The starting design, a 64-residue minibinder, lay with its first strand paired along an exposed strand of the target, a FAS1-like dehydratase domain-containing protein from Actinomycetes.

Target sequence: MDQDFSRRLAFGTYEDALRMVGAKGEPRTAGTAVSAARIQLFAAMVRDGNRSYWDSAFAQHHWGGLLAPPALLMGWLIAPPWQPDGRPSASLIALRVPLPGTTFINAANEVEFPHPIVEGDVLTVVDELVSVSPEKRTRLGVGHFVETLETYRRQDGTVVATSRNTLFRFTPGPSS

Starting binder sequence: YNVKVTYDINVIVDEFGEQTQPGTAHVRITYDDDDDDPIVKEYDLTAVVAPNLGYEFEGAIRSS

In silico complex, binder last:
């Protein structure tokens, strides 16, 4: 139906943001299972010939299916631009943190994988607001660092990945 | 299974969710299979904001 809903920033004060620390977003479940086509398109794009992405018999024996490239993790949760049922995904919790900044940059992300993700897995992610920094002055502008923790589970509930993301929500400066 | 991925991301998005310039990501993957020599793969990718304000990679700028 309407994709603008998932992109809107919340506005408020730093004190409003602090009251939200510890909040968790709603679970978001991938609309499609991990697929060989997406695995292999990514592997081709980065020219990675690993047999776990290309050789189904090998991958089935070692993993139970083609292995999802670790770098593609976030891609499994990206909704298509349009879907027949019209429901957009819930927005990331980091975007719902009330802050005065009008702009953000995704600065860093670190992911650990306790378990492989394989073809056929259906992933669900829950994000949590871990921290909001005091105001910081940077070359980009004045703002706040927002740290979130994303926990990815497969269909049987097993945690397959944890991601720690850092976003800087800021008001651009004249020049830094 | 002991894999770690780090991303050094440069994607700037305005209050309406619009990306004002092409984004980049440097991706580093470390595969540690308990021997002495962990395998590391690195990519420089073009990053684009997806509808739910995640990002996806549209192409390799220079990989290898």
């Amino acid at each position: 139906m309407d994709q603008d809903f998932s992109r809107r920033l919340a506005f408020g004060t730093y004190e409003d943001a602090l009251r939200m620390v510890g909040a968790k977003g709603e679970p978001r479940t991938a609309g499609t299972a991990v697929s060989a086509a997406r695995i292999q398109l990514f592997a081709a794009m980065v020219r990675d010939g690993n047999r776990s992405y290309w050789d189904s018999a090998f991958a089935q024996h070692h993993w139970g299916g083609l292995l999802a490239p670790p770098a593609l993790l976030m891609g499994w949760l990206i909704a298509p631009p349009w879907q027949p049922d019209g429901r957009p995904s819930a927005s990331l919790i980091a975007l719902r943190v009330p802050l005065p900044g009008t702009t953000f940059i995704n600065a860093a992300n670190e992911v650990e994988f306790p378990h492989p993700i394989v073809e056929g897995d259906v992933l669900t992610v829950v994000d949590e607001l871990v921290s909001v920094s005091p105001e910081k002055r940077t070359r980009l502008g004045v703002g706040h660092f927002v740290e979130t923790l994303e926990t990815y589970r497969r269909q049987d509930g097993t945690v397959v990945a944890t991601s720690r993301n850092t976003l800087f929500r800021f008001t651009p400066g004249p020049s830094s | 299974y002991n894999v770690k991925v780090t991303y050094d991301i440069n994607v700037i998005v305005d209050e309406f969710g619009e990306q004002t310039q092409p984004g980049t990501a440097h991706v580093r993957i470390t595969y540690d299979d308990d021997d002495d020599d962990p395998i590391v793969k690195e990519y420089d990718l073009t990053a684009v904001v997806a509808p739910n304000l995640g990002y996806e990679f549209e192409g390799a700028i220079r990989s290898s």

Backbone hydrogen bonds joined the binder to the target between T102 and F113, while its other strands faced target helices and loops. All structures and binding outcomes described here were computed, not measured.

The first mutant combined E58V and A60L in the binder's fourth strand, where E58 grazed target M45 and A60 made no stable contact. Following these substitutions, the complex showed greatly improved predicted binding, and the mutant became the current lead. V58 remained peripheral, but L60 reached target V46 and R47. The added nonpolar contact probably helped, although neither substitution was tested alone.

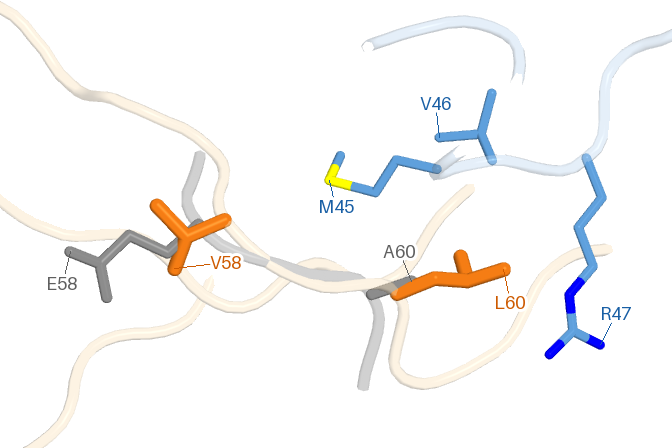
A60L and E58V near target M45, V46 and R47, with old side chains in gray, new ones in orange and target residues in blue. Each close-up shows one of several predicted models, with close polar atoms joined by dashes; some don't hold up in repeat predictions, and the text doesn't count them.

L53G removed a fourth-strand side chain that rested against target L92, L95 and F104. With it introduced, the models gave tighter binding, and it was carried forward. G53 only skimmed those residues, but binder N52 gained a backbone hydrogen bond to target L92. Glycine may have let the neighboring backbone settle closer.

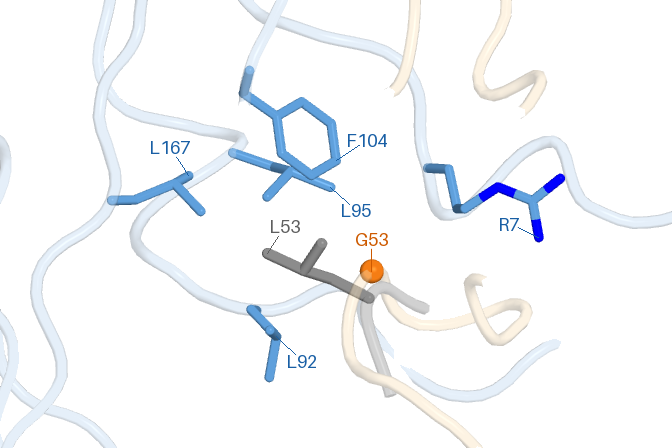
L53G beside target R7, L92, L95 and F104.

Y7K, F57A and G59A were made together. First-strand Y7 bonded to the backbone of target A71 and contacted target M74, N109 and V111; F57 touched target M74, and G59 grazed target M45. Predicted binding showed no real change from the current lead, which was retained. K7 kept the strand pairing and added a hydrogen bond to target N109, while binder I9 paired with target A107, perhaps offsetting the lost aromatic contacts.

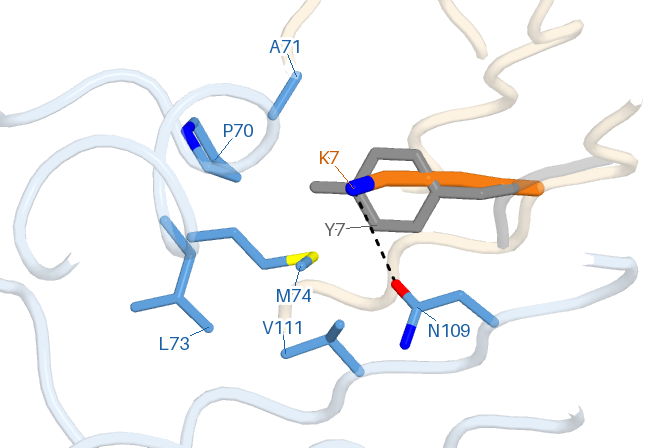
Y7K among target A71, M74, N109 and V111.

G59I enlarged the glycine at the edge of target M45. Following this substitution, predicted binding was severely impaired, and the current lead stood. I59 pressed against that methionine, but binder L60 lost target V46 and R47. A branched side chain probably displaced the strand end where alanine had been accommodated.

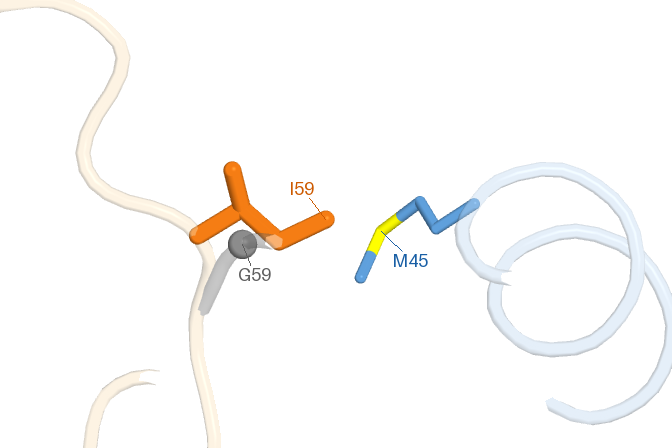
G59I next to target M45.

The next mutant carried V11L, Q21G and N52D. First-strand V11 brushed target F104 to N106, loop residue Q21 had no stable partner, and N52 contacted target L92. Modelled binding was tighter, and all three entered the current lead. D52 formed a salt bridge with target R28, G21 stayed out of contact, and the backbones of binder I9, L11 and G53 gained bonds to target N106 or A107. Charge pairing and fuller strand pairing were both plausible contributors.

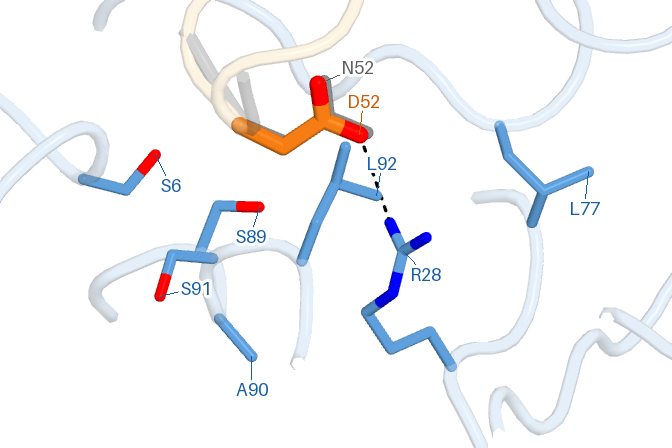
N52D near target R28, S91 and L92.

Y1L, T6H and Y55L were combined. Terminal Y1 lay against target W63 and F113 to P116, T6 grazed target N109 and E110, and fourth-strand Y55 contacted target M74 and N106 and hydrogen-bonded to target N109. The prediction was a regression from the current lead. H6 bonded to target E110, but L1 lost target P114, L55 kept only target M74, and binder D52 lost its partners. The leucines may have covered these surfaces less well than tyrosine.

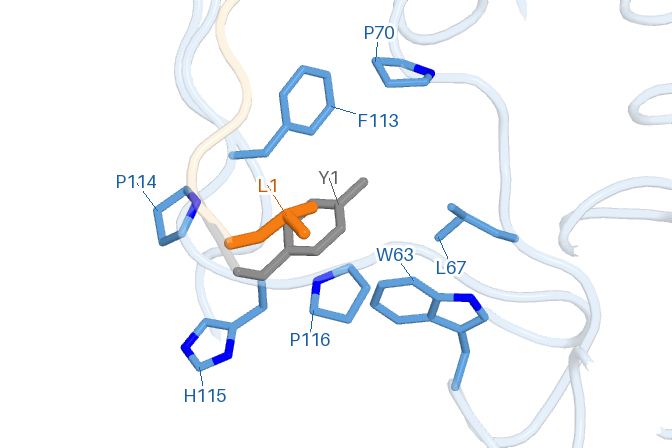
Y1L beside target W63, F113, P114, H115 and P116.

D8Y and G53T altered a first-strand residue that skimmed target A107 and the glycine whose backbone bonded to target N106. Following the pair, computed binding was severely impaired. Y8 gained nothing, T53 lost that bond, and binder D52 exchanged target R28 for target R87 and A79. Crowding at position 53 would agree with the L53G result, though D8Y could have contributed.

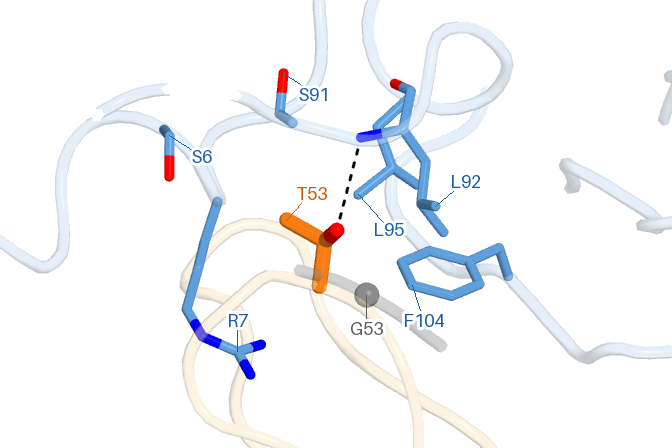
G53T near target R7, L92, L95 and F104.

T6K, F16D and G54S changed three marginal positions: T6 near target E110, loop residue F16 near target F5, and G54 near target L92 and N106. With these introduced, expected binding held steady, and the current lead stayed. S54 touched target L92, K6 remained marginal and D16 had no stable contact, suggesting that little depended on these side chains.

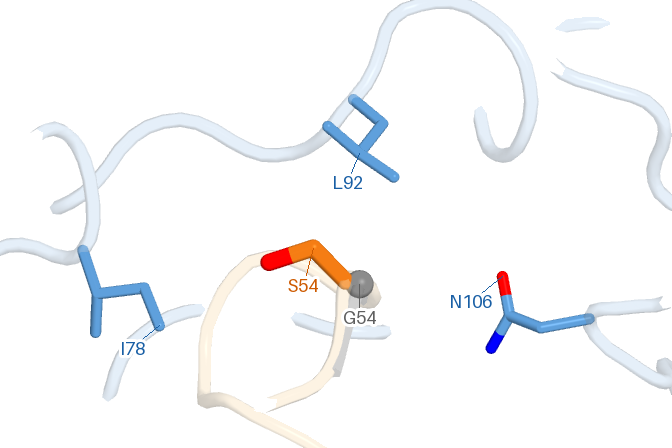
G54S among target I78, L92 and N106.

I9W enlarged a first-strand residue lying along target N106, A107 and A108. The predicted result was a large regression from the current lead. W9 added contact with target M74 and a hydrogen bond to target N109, yet binder L11 and D52 lost their backbone bonds, and the salt bridge to target R28 disappeared. The indole probably wedged neighboring segments away from the target.

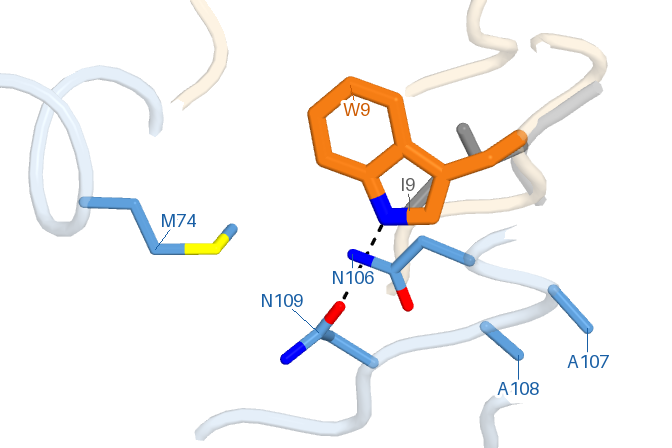
I9W beside target M74 and N106 to N109.

Y55F removed only the hydroxyl from the tyrosine that bonded to target N109. Following this substitution, the complex showed impaired predicted binding. F55 still contacted target M74 and N106, but the hydrogen bond was gone and binder I9 lost its packing against target A107. The hydroxyl likely suited this partly polar site.

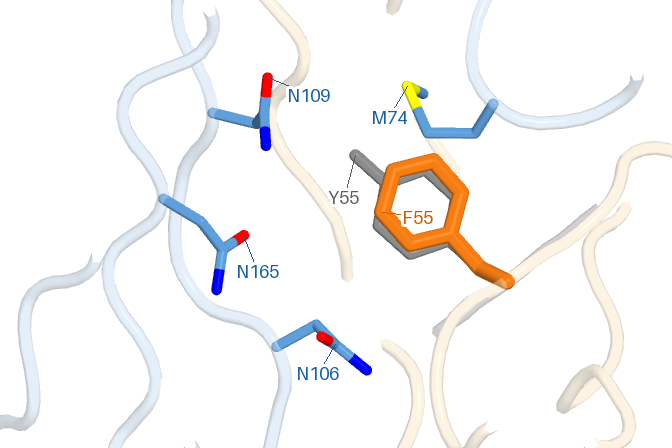
Y55F among target M74, N106, N109 and N165.

L11E, Y55W and L60I replaced the residue paired with target N106, the tyrosine bonded to target N109, and the leucine against target V46 and R47. Together they gave much looser modelled binding. E11 lost its backbone bond, W55 touched target N109 without bonding, and I60 traded target R47 for M45. Any of these changes could have mattered.

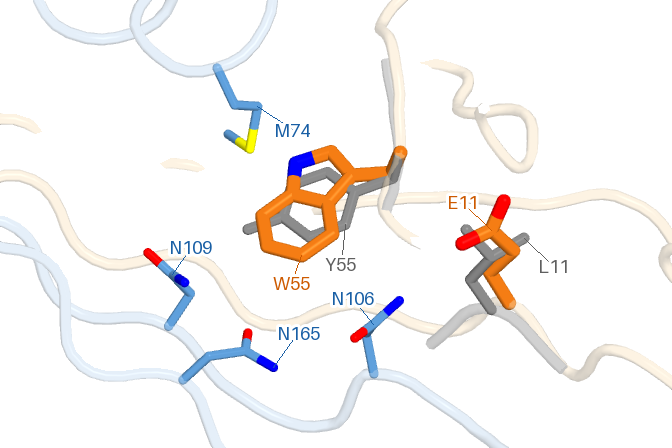
Y55W and L11E, with target M74, N106, N109 and N165.

T6K was then made alone, at the threonine grazing target N109 and E110. Predicted binding did not differ appreciably from the current lead, and the substitution was not kept. K6 formed no salt bridge with the nearby glutamate, probably remaining solvent-exposed.

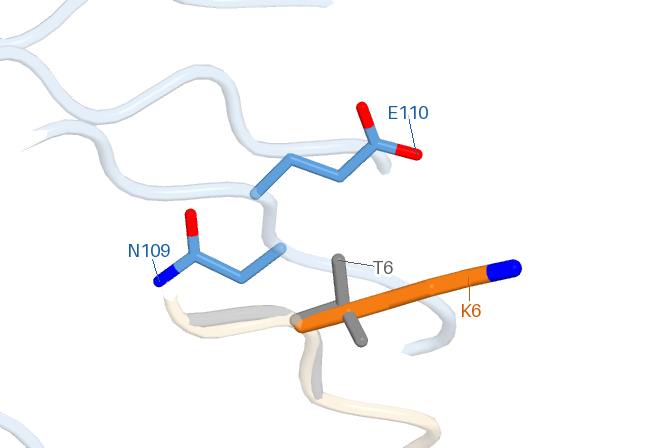
T6K next to target N109 and E110.

L11A and P51D altered the leucine paired with target N106 and a loop proline whose backbone bonded to target S6. Following both, predicted binding was impaired. D51 gained a salt bridge with target R7, but A11 and binder I9 lost their backbone bonds to the target strand. The new charge pair apparently did not compensate for weaker strand pairing.

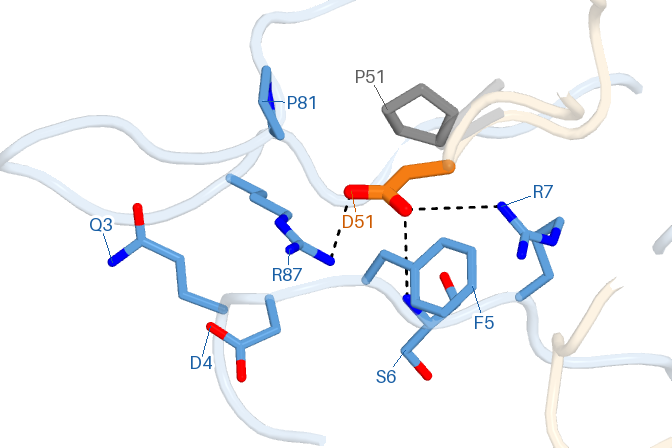
P51D near target F5, S6 and R7.

K41R and A50H both lay in the third strand, where K41 skimmed target D48, and A50 touched target I78 and bonded through its backbone to target R7. The models gave looser binding. R41 formed a salt bridge with target D48, but H50 lost the backbone bond and binder D52 lost target R28. Histidine may have disturbed the adjoining loop.

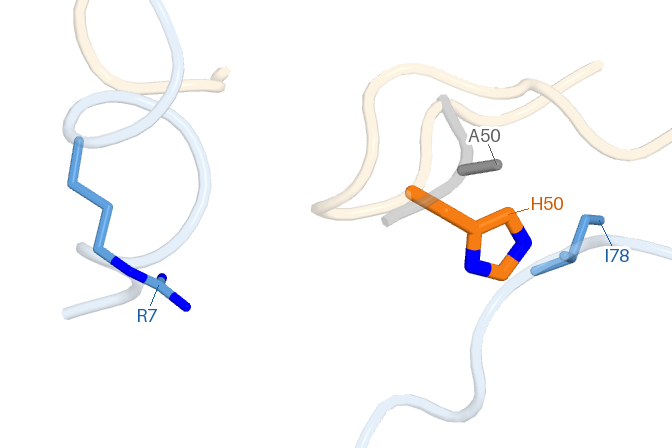
A50H beside target R7 and I78.

E18K and G54S changed a loop residue without stable contacts and the glycine near target L92 and N106. The prediction was level with the current lead, which was retained. S54 again touched target L92 and K18 found no partner, so serine seemed merely tolerated.

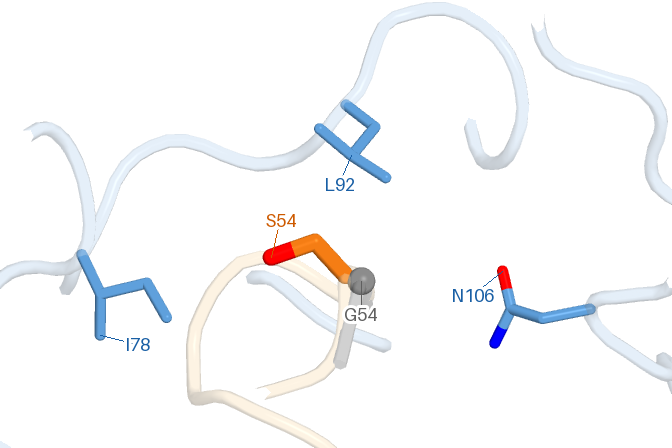
G54S with target I78, L92 and N106.

E18K was also made alone in that noncontacting loop position. Following the substitution, predicted binding was essentially unchanged, and it was not adopted. K18 likewise stayed clear of the target, presumably leaving the charge reversal without effect.

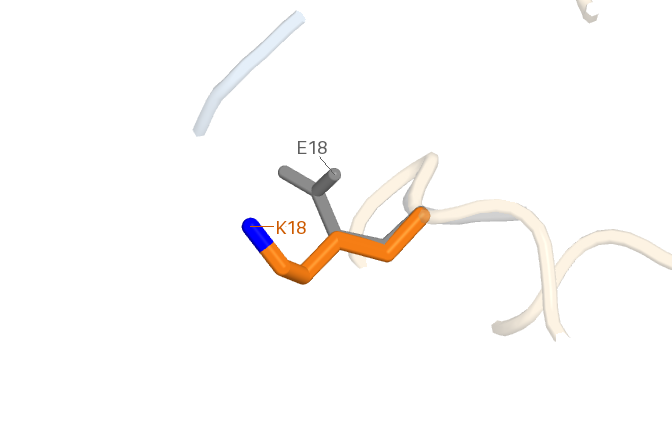
E18K, with no target residue close enough to be drawn.

T6K and I9T changed the threonine near target E110 and the isoleucine along target N106 to A108. Expected binding held steady, and the current lead remained. K6 touched target E110, while T9 kept its pairing with target A107 and bonded to the backbone of target N106. These contacts may have offset the loss of binder Y55's bond to target N109.

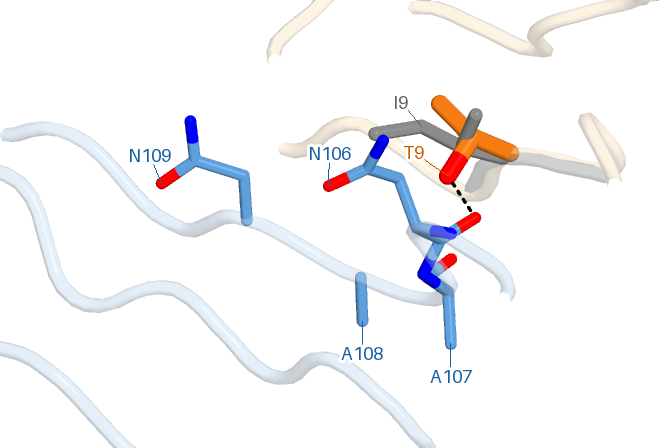
I9T beside target N106, A107, A108 and N109.

The best design overall carried V11L, Q21G, N52D, L53G, E58V and A60L. It had a confidently modelled interface and was predicted to bind far better than the starting design.

Final binder sequence: YNVKVTYDINLIVDEFGEQTGPGTAHVRITYDDDDDDPIVKEYDLTAVVAPDGGYEFVGLIRSS

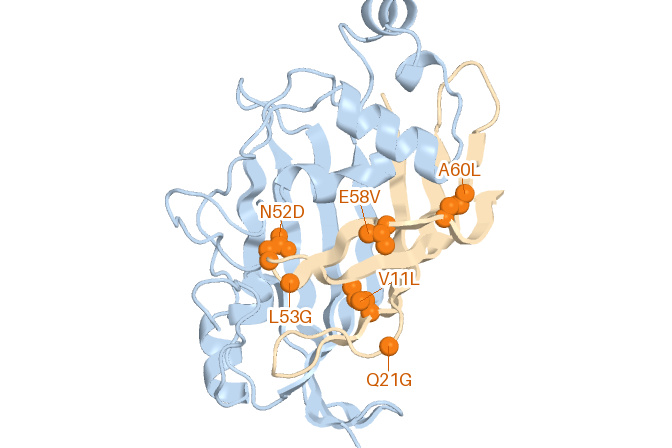
The final complex, with the target in pale blue, the binder in pale orange and side chains that differ from the start as orange spheres.

The predictions favored a binder whose first strand paired continuously with target T102 to F113. Binder Y1, V3 and V5 covered the largely nonpolar patch around target W63, P70 and F113, though none was varied alone. Position 9 suited a compact branched residue, isoleucine or threonine. Leucine at 11 accompanied intact pairing with target N106, while alanine and glutamate did not.

Elsewhere on the binder, the models favored aspartate at 52 facing target R28, glycine at 53, tyrosine at 55 near target M74 and N109, a small residue at 59, and leucine at 60 against target V46 and R47. Support for D52 and L60 came only from combined substitutions, whereas positions 6 and 18 each tolerated lysine alone. The predictions argued against bulk at 9, 53 and 59, removal of the Y55 hydroxyl, and new salt bridges gained at the expense of backbone hydrogen bonds.